# Shaping a nanobody against an Enterococcus DUF1801 protein

A loop glutamate, ringed by hydrogen bonds from the nanobody's CDR2, is the most distinctive residue at this site on the DUF1801 domain-containing protein from Enterococcus. Nearby, CDR3 lies against a largely hydrophobic patch of strands and loops.

Target sequence: MNSEKSYTQIKQLIEQETNQAGKSFTVGKFTGIGWLFIQHSPEEPASPLIAVKQYAKTVNIYVPIDENEPPLVEQYAQIFGKSNLGKTCIRISSLTPTRLDALKALVQKIKREAEQSA

Starting nanobody: EVQLVESGGGLVQPGGSLRLSCAASGFNFFGTFMSWVRQAPGKGLEWVAVISSKGSYIDYVDSVKGRFTISRDNAKKSLYLQMNSLRAEDTAVYYCARIVSMFIEFYNSPDVRGQGTLVTVSS

Predicted structure:
């Protein structure tokens, strides 16, 4: 029900694993907090590889498609529930130790792939 | 400067085929999802197809599934649309577009930069 605690925990987890503070960003009408920003061209704003947006009952985490493996979010269907998955997002209404461990592993994976692509 | 230059359009009879090309420059093409969109006379923009950075995710609007194939050549920074079994309702200006976010939930706002290439399907 209360997404405030989950939002704080998720932000702290991402900041710990990426060793950077989150930054506000906007794409179209979407505004959220992002990490691991990539500069696609000098004339455009950098875009995040991980983003989070708080809603009243959920915190949504957005992650890129993993083109080397099955869709990244689908690997978490049993942990988060299939109805809580988009193509590139997970909608989180509650956190458990299992869900926190899964999010930690997910963020670490994205960070490693970002560093290898740099 | 970001540039997207479309080509390969033309006049074709119903049932015919065309292959559209798009030359990209001025951005990290390898790291960018790409899309084809079209604008029929008197209509708004319609999304046609999307392809992920490495080509592992591809999707189409239902009306073109089985007839159109999107592809890319990252070494040549080029995007393609093979159009088969063309119909009169496919008549439109076709635009190459970038999807500026890697999050699919945001790709309904494609970045169109070029003049497009006209495809006319007529008897």
């Amino acid at each position: 029900m209360n997404s405030e605690k989950s939002y704080t925990q998720i932000k702290q987890l991402i900041e710990q694993e990426t060793n950077q503070a989150g930054k506000s960003f906007t794409v179209g009408k979407f505004t959220g907090i992002g990490w691991l920003f990539i500069q696609h061209s000098p004339e455009e704003p950098a875009s995040p590889l991980i983003a989070v947006k708080q809603y009243a009952k959920t915190v949504n985490i957005y992650v890129p498609i993993d083109e080397n493996e099955p869709p990244l979010v689908e690997q978490y269907a049993q942990i988060f529930g299939k109805s809580n998955l988009g193509k590139t997002c997970i909608r989180i209404s509650s956190l458990t130790p299992t869900r926190l461990d899964a999010l930690k592993a997910l963020v670490q994976k994205i960070k490693r792939e970002a560093e290898q692509s740099a | 400067e970001v540039q997207l230059v479309e080509s390969g359009g033309g006049l074709v009879q119903p049932g015919g085929s065309l292959r559209l090309s798009c030359a990209a420059s001025g951005f990290n093409f390898f790291g960018t999802f790409m899309s084809w969109v079209r604008q029929a006379p008197g209509k708004g923009l319609e999304w046609v197809a999307v392809i992920s950075s490495k080509g592992s995710y591809i999707d189409y609007v239902d009306s073109v599934k089985g007839r159109f194939t999107i592809s890319r050549d990252n070494a040549k920074k080029s995007l393609y649309l093979q159009m088969n079994s063309l119909r009169a309702e496919d008549t439109a200006v076709y635009y190459c577009a970038r999807i500026v976010s890697m999050f699919i939930e945001f790709y309904n706002s494609p970045d169109v930069r070029g003049q497009g290439t006209l495809v006319t399907v007529s008897s």

All structures and outcomes here come from prediction, with no affinity measured. Numbering runs sequentially along each chain rather than following an antibody scheme. Every swap is made in the nanobody, on the best version so far, called the working design.

## Round 1: G31I + V100L

G31I + V100L outperforms the starting nanobody in silico and becomes the working design. In CDR3, Val100 only grazes target Ser47, whereas the longer Leu100 rests against both Ser47 and Val27. Position 31 in CDR1 just brushes target His40 before and after. Leucine's extra hydrophobic reach is a plausible explanation, though neither swap is tested alone.

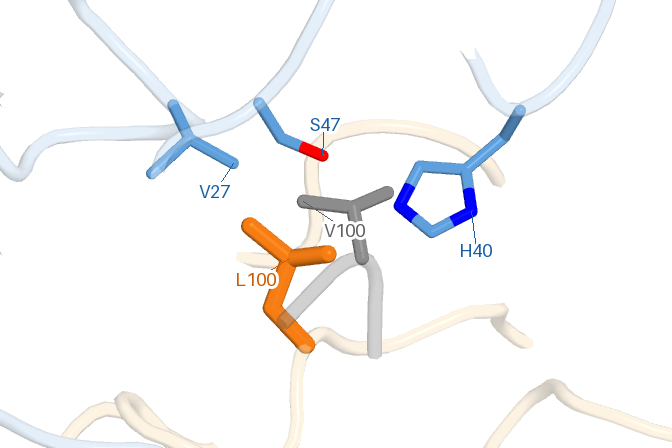
V100L beside target Val27, His40 and Ser47, with the old binder laid onto the new pose (old side chain gray, new orange, target blue). Throughout, dashed lines are the polar contacts of just the one model drawn; the description keeps to bonds found in a majority of the models.

## Round 2: S52N + I104Q

S52N + I104Q underperforms the working design by a wide margin and is dropped. Binder Ser52 hydrogen-bonds to the loop glutamate, target Glu67, while Ile104 lies against target Lys87 and Thr88. The variant cannot be placed reliably, so its contacts are unknown. Asparagine may crowd the glutamate, and glutamine may be too polar to replace isoleucine.

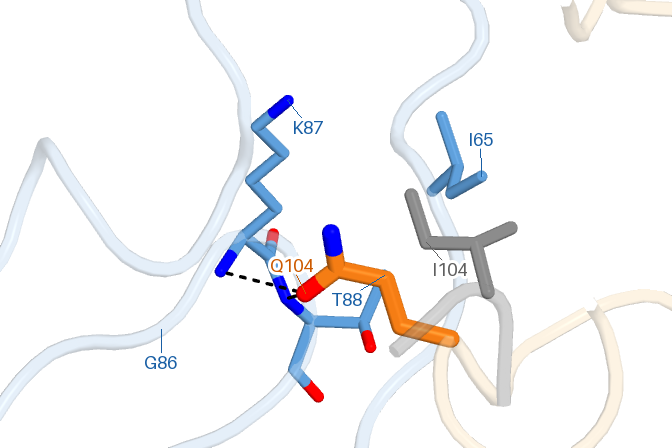
I104Q with target Ile65, Gly86, Lys87 and Thr88.

## Round 3: S52Y + M102H

With S52Y + M102H, the design underperforms in silico, so neither swap stays. Ser52's bond to target Glu67 is again at stake, along with Met102's contacts with target Leu49, Tyr62, Val63 and Pro64. No dependable pose emerges. Rigid rings may fit poorly where a small serine and a flexible methionine sit.

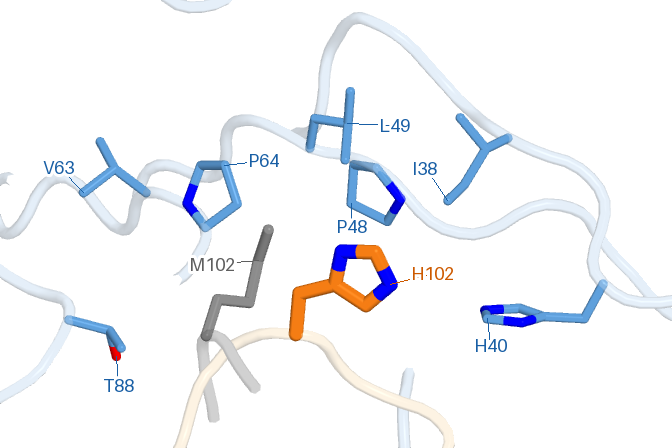
M102H among target residues including His40, Leu49, Val63 and Pro64.

## Round 4: S52K + F106L

S52K + F106L heavily underperforms and is discarded. In the working design, Ser52 engages target Glu67, and Phe106 meets the target's aromatic Phe30 and Tyr62. Lysine beside a glutamate sounds attractive, but the variant has no trustworthy placement. There may be too little room for lysine, or leucine may cover the aromatic pair less well.

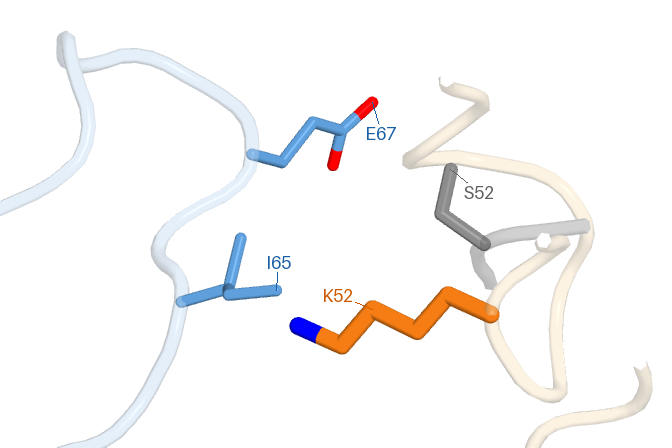
S52K next to target Ile65 and Glu67.

## Round 5: R98K + L100K

R98K + L100K comes out about level, leaving the working design unchanged. Lys98 keeps the salt bridge that Arg98 makes to target Glu44. Lys100 gives up leucine's snug contact with target Val27 and Ser47 and only skims Glu44 and Ser47. Gains elsewhere, including a backbone hydrogen bond between binder Asn28 and target His40, may offset the losses.

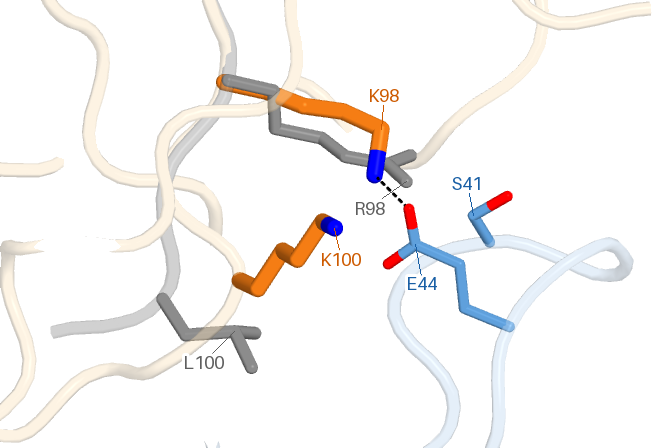
R98K + L100K near target Ser41 and Glu44, with the old binder overlaid on the new pose.

## Round 6: I31G + M102T

The pair I31G + M102T underperforms in silico and is set aside. Of Met102's hydrophobic partners on the target, the shorter Thr102 retains only Pro64, and the backbone hydrogen bond to Thr88 goes too. Gly31 loses a faint contact with target His40. Reduced reach at 102 seems the likelier cause, although the swaps are not separated.

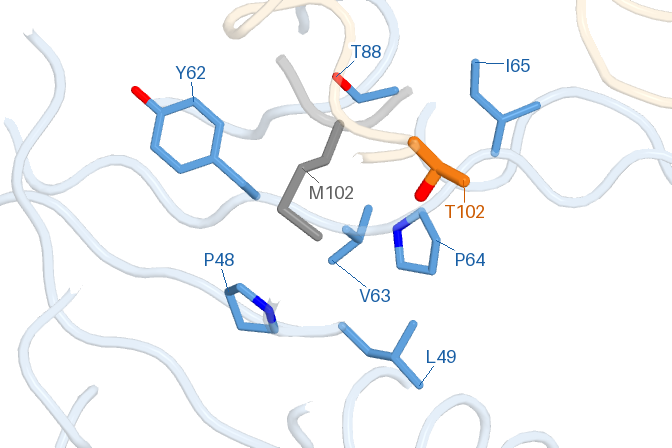
M102T facing target Leu49, Tyr62, Val63, Pro64 and Thr88.

## Round 7: R98Y + F103W

R98Y + F103W roughly matches the working design and is not adopted. Tyr98 replaces the salt bridge to target Glu44 with a hydrogen bond. Phe103 contacts target Phe25, Val27, Phe30, Ala51 and Tyr62. Trp103 leaves Val27 and Phe30, spreads toward Pro48, Ile50 and Val63, and hydrogen-bonds to the Leu49 backbone. This patch apparently accommodates either aromatic.

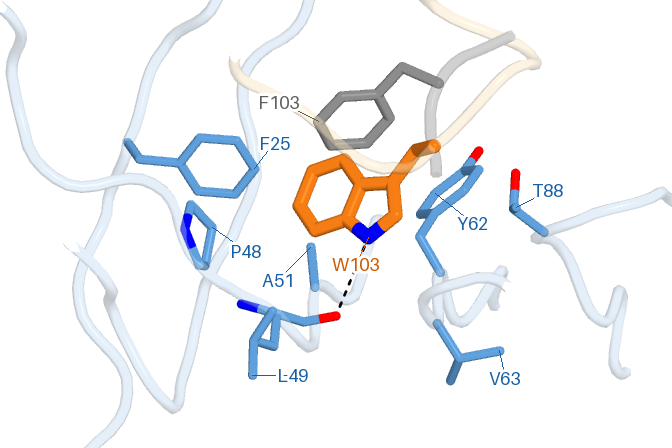
F103W amid target Phe25, Pro48, Leu49, Ala51 and Tyr62.

## Round 8: M102G + D111S

M102G + D111S underperforms severely, and the working design stands. Glycine removes the side chain that reaches target Leu49, Tyr62, Val63 and Pro64, while serine replaces an aspartate lying against target Val27. The resulting pose is uncertain. An unfilled space at 102 would agree with the threonine result, but D111S may contribute.

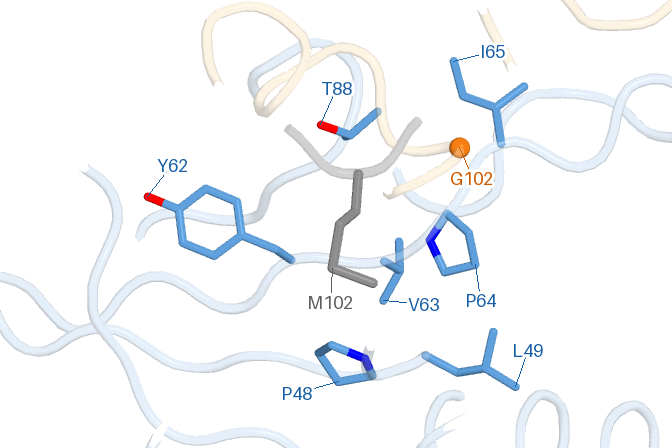
M102G near target Leu49, Tyr62, Val63 and Pro64, with the variant laid onto the earlier pose.

## Round 9: I104V + S109Y

In silico, I104V + S109Y outperforms the working design, and both swaps carry forward. Ile104's contact with target Lys87 and Thr88 gives way to Val104's light touch on Ile65 and Thr88. Ser109 sits against target Lys29, whereas Tyr109 finds no steady partner in this model. Binder Tyr57 gains contact with target Lys87 as binder Asp59 loses its salt bridge there. These contacts do not explain the improvement.

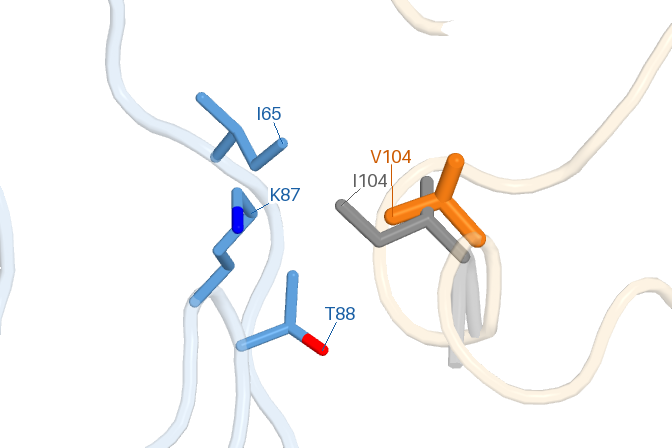
I104V alongside target Ile65, Lys87 and Thr88.

## Round 10: F27Q + L100T

F27Q + L100T underperforms by a long way and is rejected. Binder Phe27 only brushes target His40 and Ser41, while Leu100 leans on target Val27 and Ser47. Without a reliable variant pose, any reason is tentative: threonine lacks the reach of leucine or lysine, and Phe27 may help support CDR1's shape.

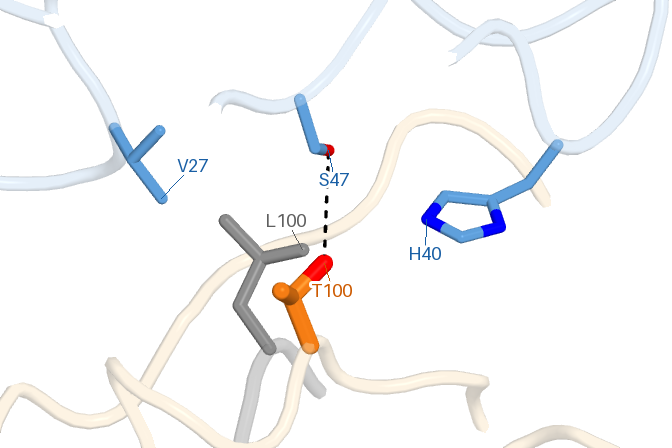
L100T with target Val27, His40 and Ser47.

## Round 11: E105P + N108W

Swapping in E105P + N108W gives a design that underperforms and is not kept. Glu105 lies along target Gly86 and Lys87, hydrogen-bonding to the latter's backbone, and Asn108 bonds to the backbone of target Val27. Neither replacement holds a steady contact, the pose shifts, and binder Phe106 leaves target Phe30. The polar side chains may help hold CDR3 in register.

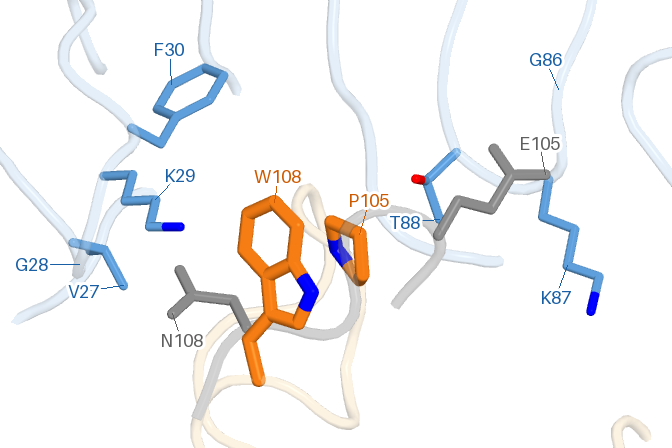
E105P + N108W with target Val27 to Phe30 and Gly86 to Thr88.

## Round 12: G55H + F103D

G55H + F103D sharply underperforms in silico, so both are dropped. Gly55 sits at the fringe of target Glu67, and Phe103 nestles against target Phe25, Val27 and Phe30. No convincing pose is found for the variant. Burying a carboxylate in that greasy patch is probably costly, and histidine could also strain the CDR2 turn.

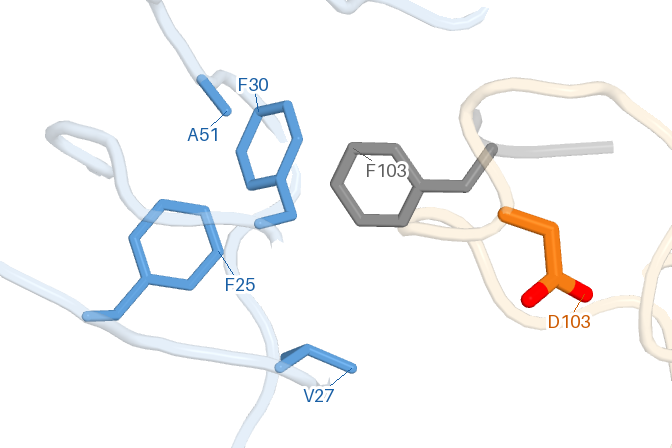
F103D facing target Phe25, Val27, Phe30 and Ala51.

## Round 13: Y57F + S101D

With Y57F + S101D, the variant greatly underperforms and is discarded. Tyr57 rests on target Ile65 and Lys87, and Ser101 hydrogen-bonds to the Ile65 backbone. The new contacts cannot be assigned with confidence. The tyrosine hydroxyl may matter, or position 101 may not tolerate aspartate's charge and size.

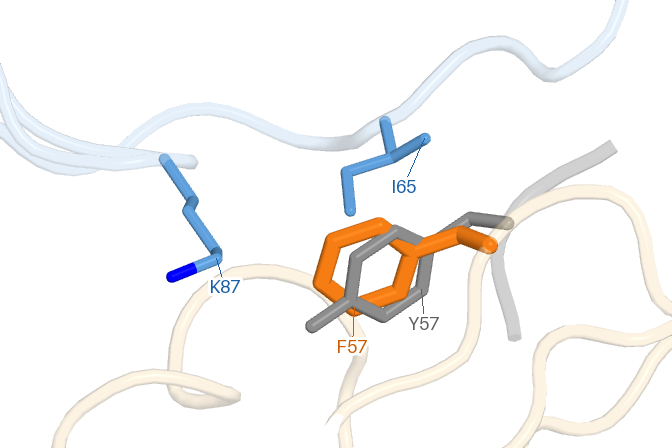
Y57F beside target Ile65 and Lys87.

## Round 14: S53V + M102Q

S53V + M102Q outperforms the working design in silico and replaces it. Val53 keeps the hydrogen bond to target Glu67, which comes from the binder's backbone. Gln102 holds on to target Leu49 and Pro64 but loses methionine's contacts with Tyr62, Val63 and Thr88. Meanwhile, binder Phe103 gains target Thr88, and Val104 gains Lys87. Glutamine may be accepted because it is long and flexible like methionine, though the gain cannot be assigned to either swap.

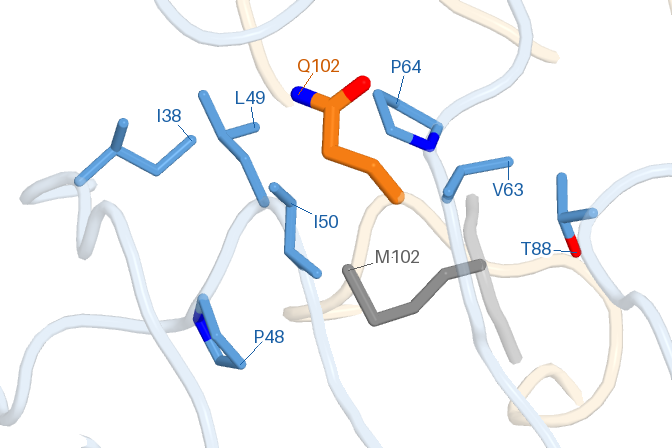
M102Q among target Ile38, Leu49, Val63, Pro64 and Thr88.

## Round 15: G26L + Y109F

The combination G26L + Y109F underperforms and is left behind. In the working design, Tyr109 now lies against target Val27 and Gly28, and Gly26 grazes target Ser41. Neither replacement keeps a stable contact. The pose moves, and binder Asn28, Ile31 and Thr32 all lose target His40. That disengagement of CDR1 may explain the decline, whichever swap triggers it.

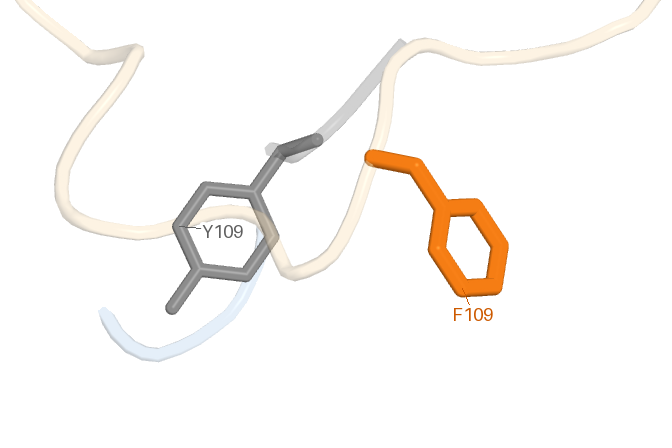
Y109F with the old binder laid onto the new pose and no target residue near enough to draw.

## Round 16: F33L + S101G

F33L + S101G outperforms in silico, and both swaps are kept. Leu33 gives up Phe33's contact with target Ile65. Ser101 has no steady partner by this stage, and Gly101 lightly touches target His40 and Ser47. Elsewhere, binder Leu100 gains target Val27, Gln102 hydrogen-bonds to target His40, and Tyr109 reaches target Lys29, while some CDR1 and CDR2 hydrogen bonds disappear. The smaller residues may let CDR3 settle more closely.

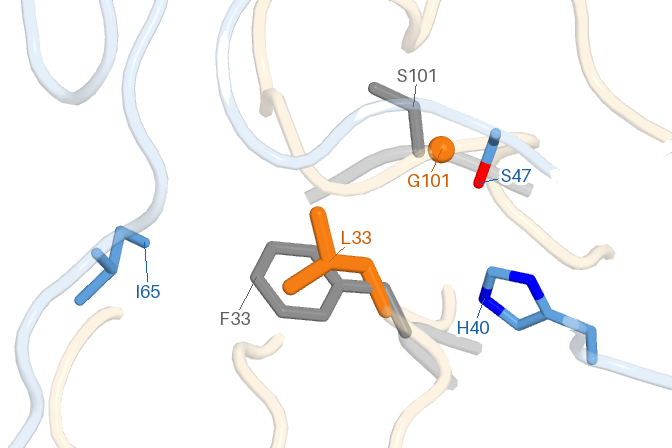
F33L + S101G with target His40, Ser47 and Ile65.

## What this target wants from a binder

The best design carries G31I + F33L + S53V + V100L + S101G + M102Q + I104V + S109Y. It far outperforms the start in silico, with a confidently predicted interface.

Final nanobody: EVQLVESGGGLVQPGGSLRLSCAASGFNFFITLMSWVRQAPGKGLEWVAVISVKGSYIDYVDSVKGRFTISRDNAKKSLYLQMNSLRAEDTAVYYCARILGQFVEFYNYPDVRGQGTLVTVSS

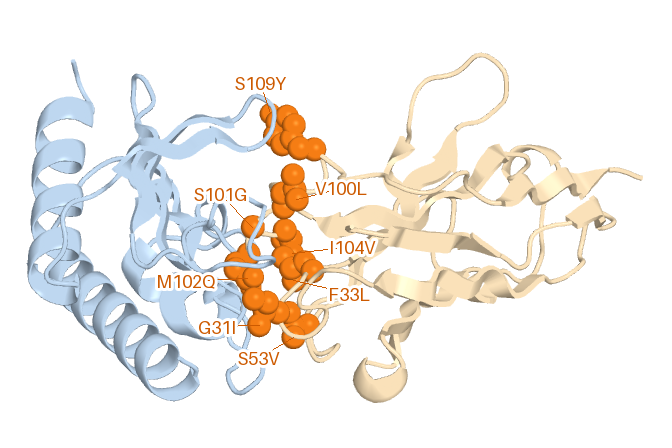
The whole final complex, with the target pale blue, the binder pale orange and side chains that differ from the start as orange spheres.

The predictions favor an aromatic center in CDR3. Phe103 covers the target strands around Leu49, Ala51 and Tyr62, with tryptophan apparently tolerated, and Phe106 meets target Phe25, Val27 and Phe30. Around these, they favor Leu100 against target Val27, a tiny residue at 101, a long flexible one at 102, an aliphatic one at 104 beside target Lys87 and Thr88, and Tyr109 along target Gly28 to Phe30.

Polar anchors surround that center. Binder Ser52, Ser56 and the CDR2 backbone cradle target Glu67, with Tyr57 resting on Ile65 and Lys87 nearby. Binder Glu105 hydrogen-bonds to target Thr88 and Cys89, Arg98 and framework Arg113 pair with target Glu44, and CDR1 holds target His40.

The predictions disfavor larger residues at 52, short ones at 102, aspartate at 101 or 103, threonine at 100, glutamine at 104 and proline at 105. Since every swap comes with a partner, each of these preferences remains an inference.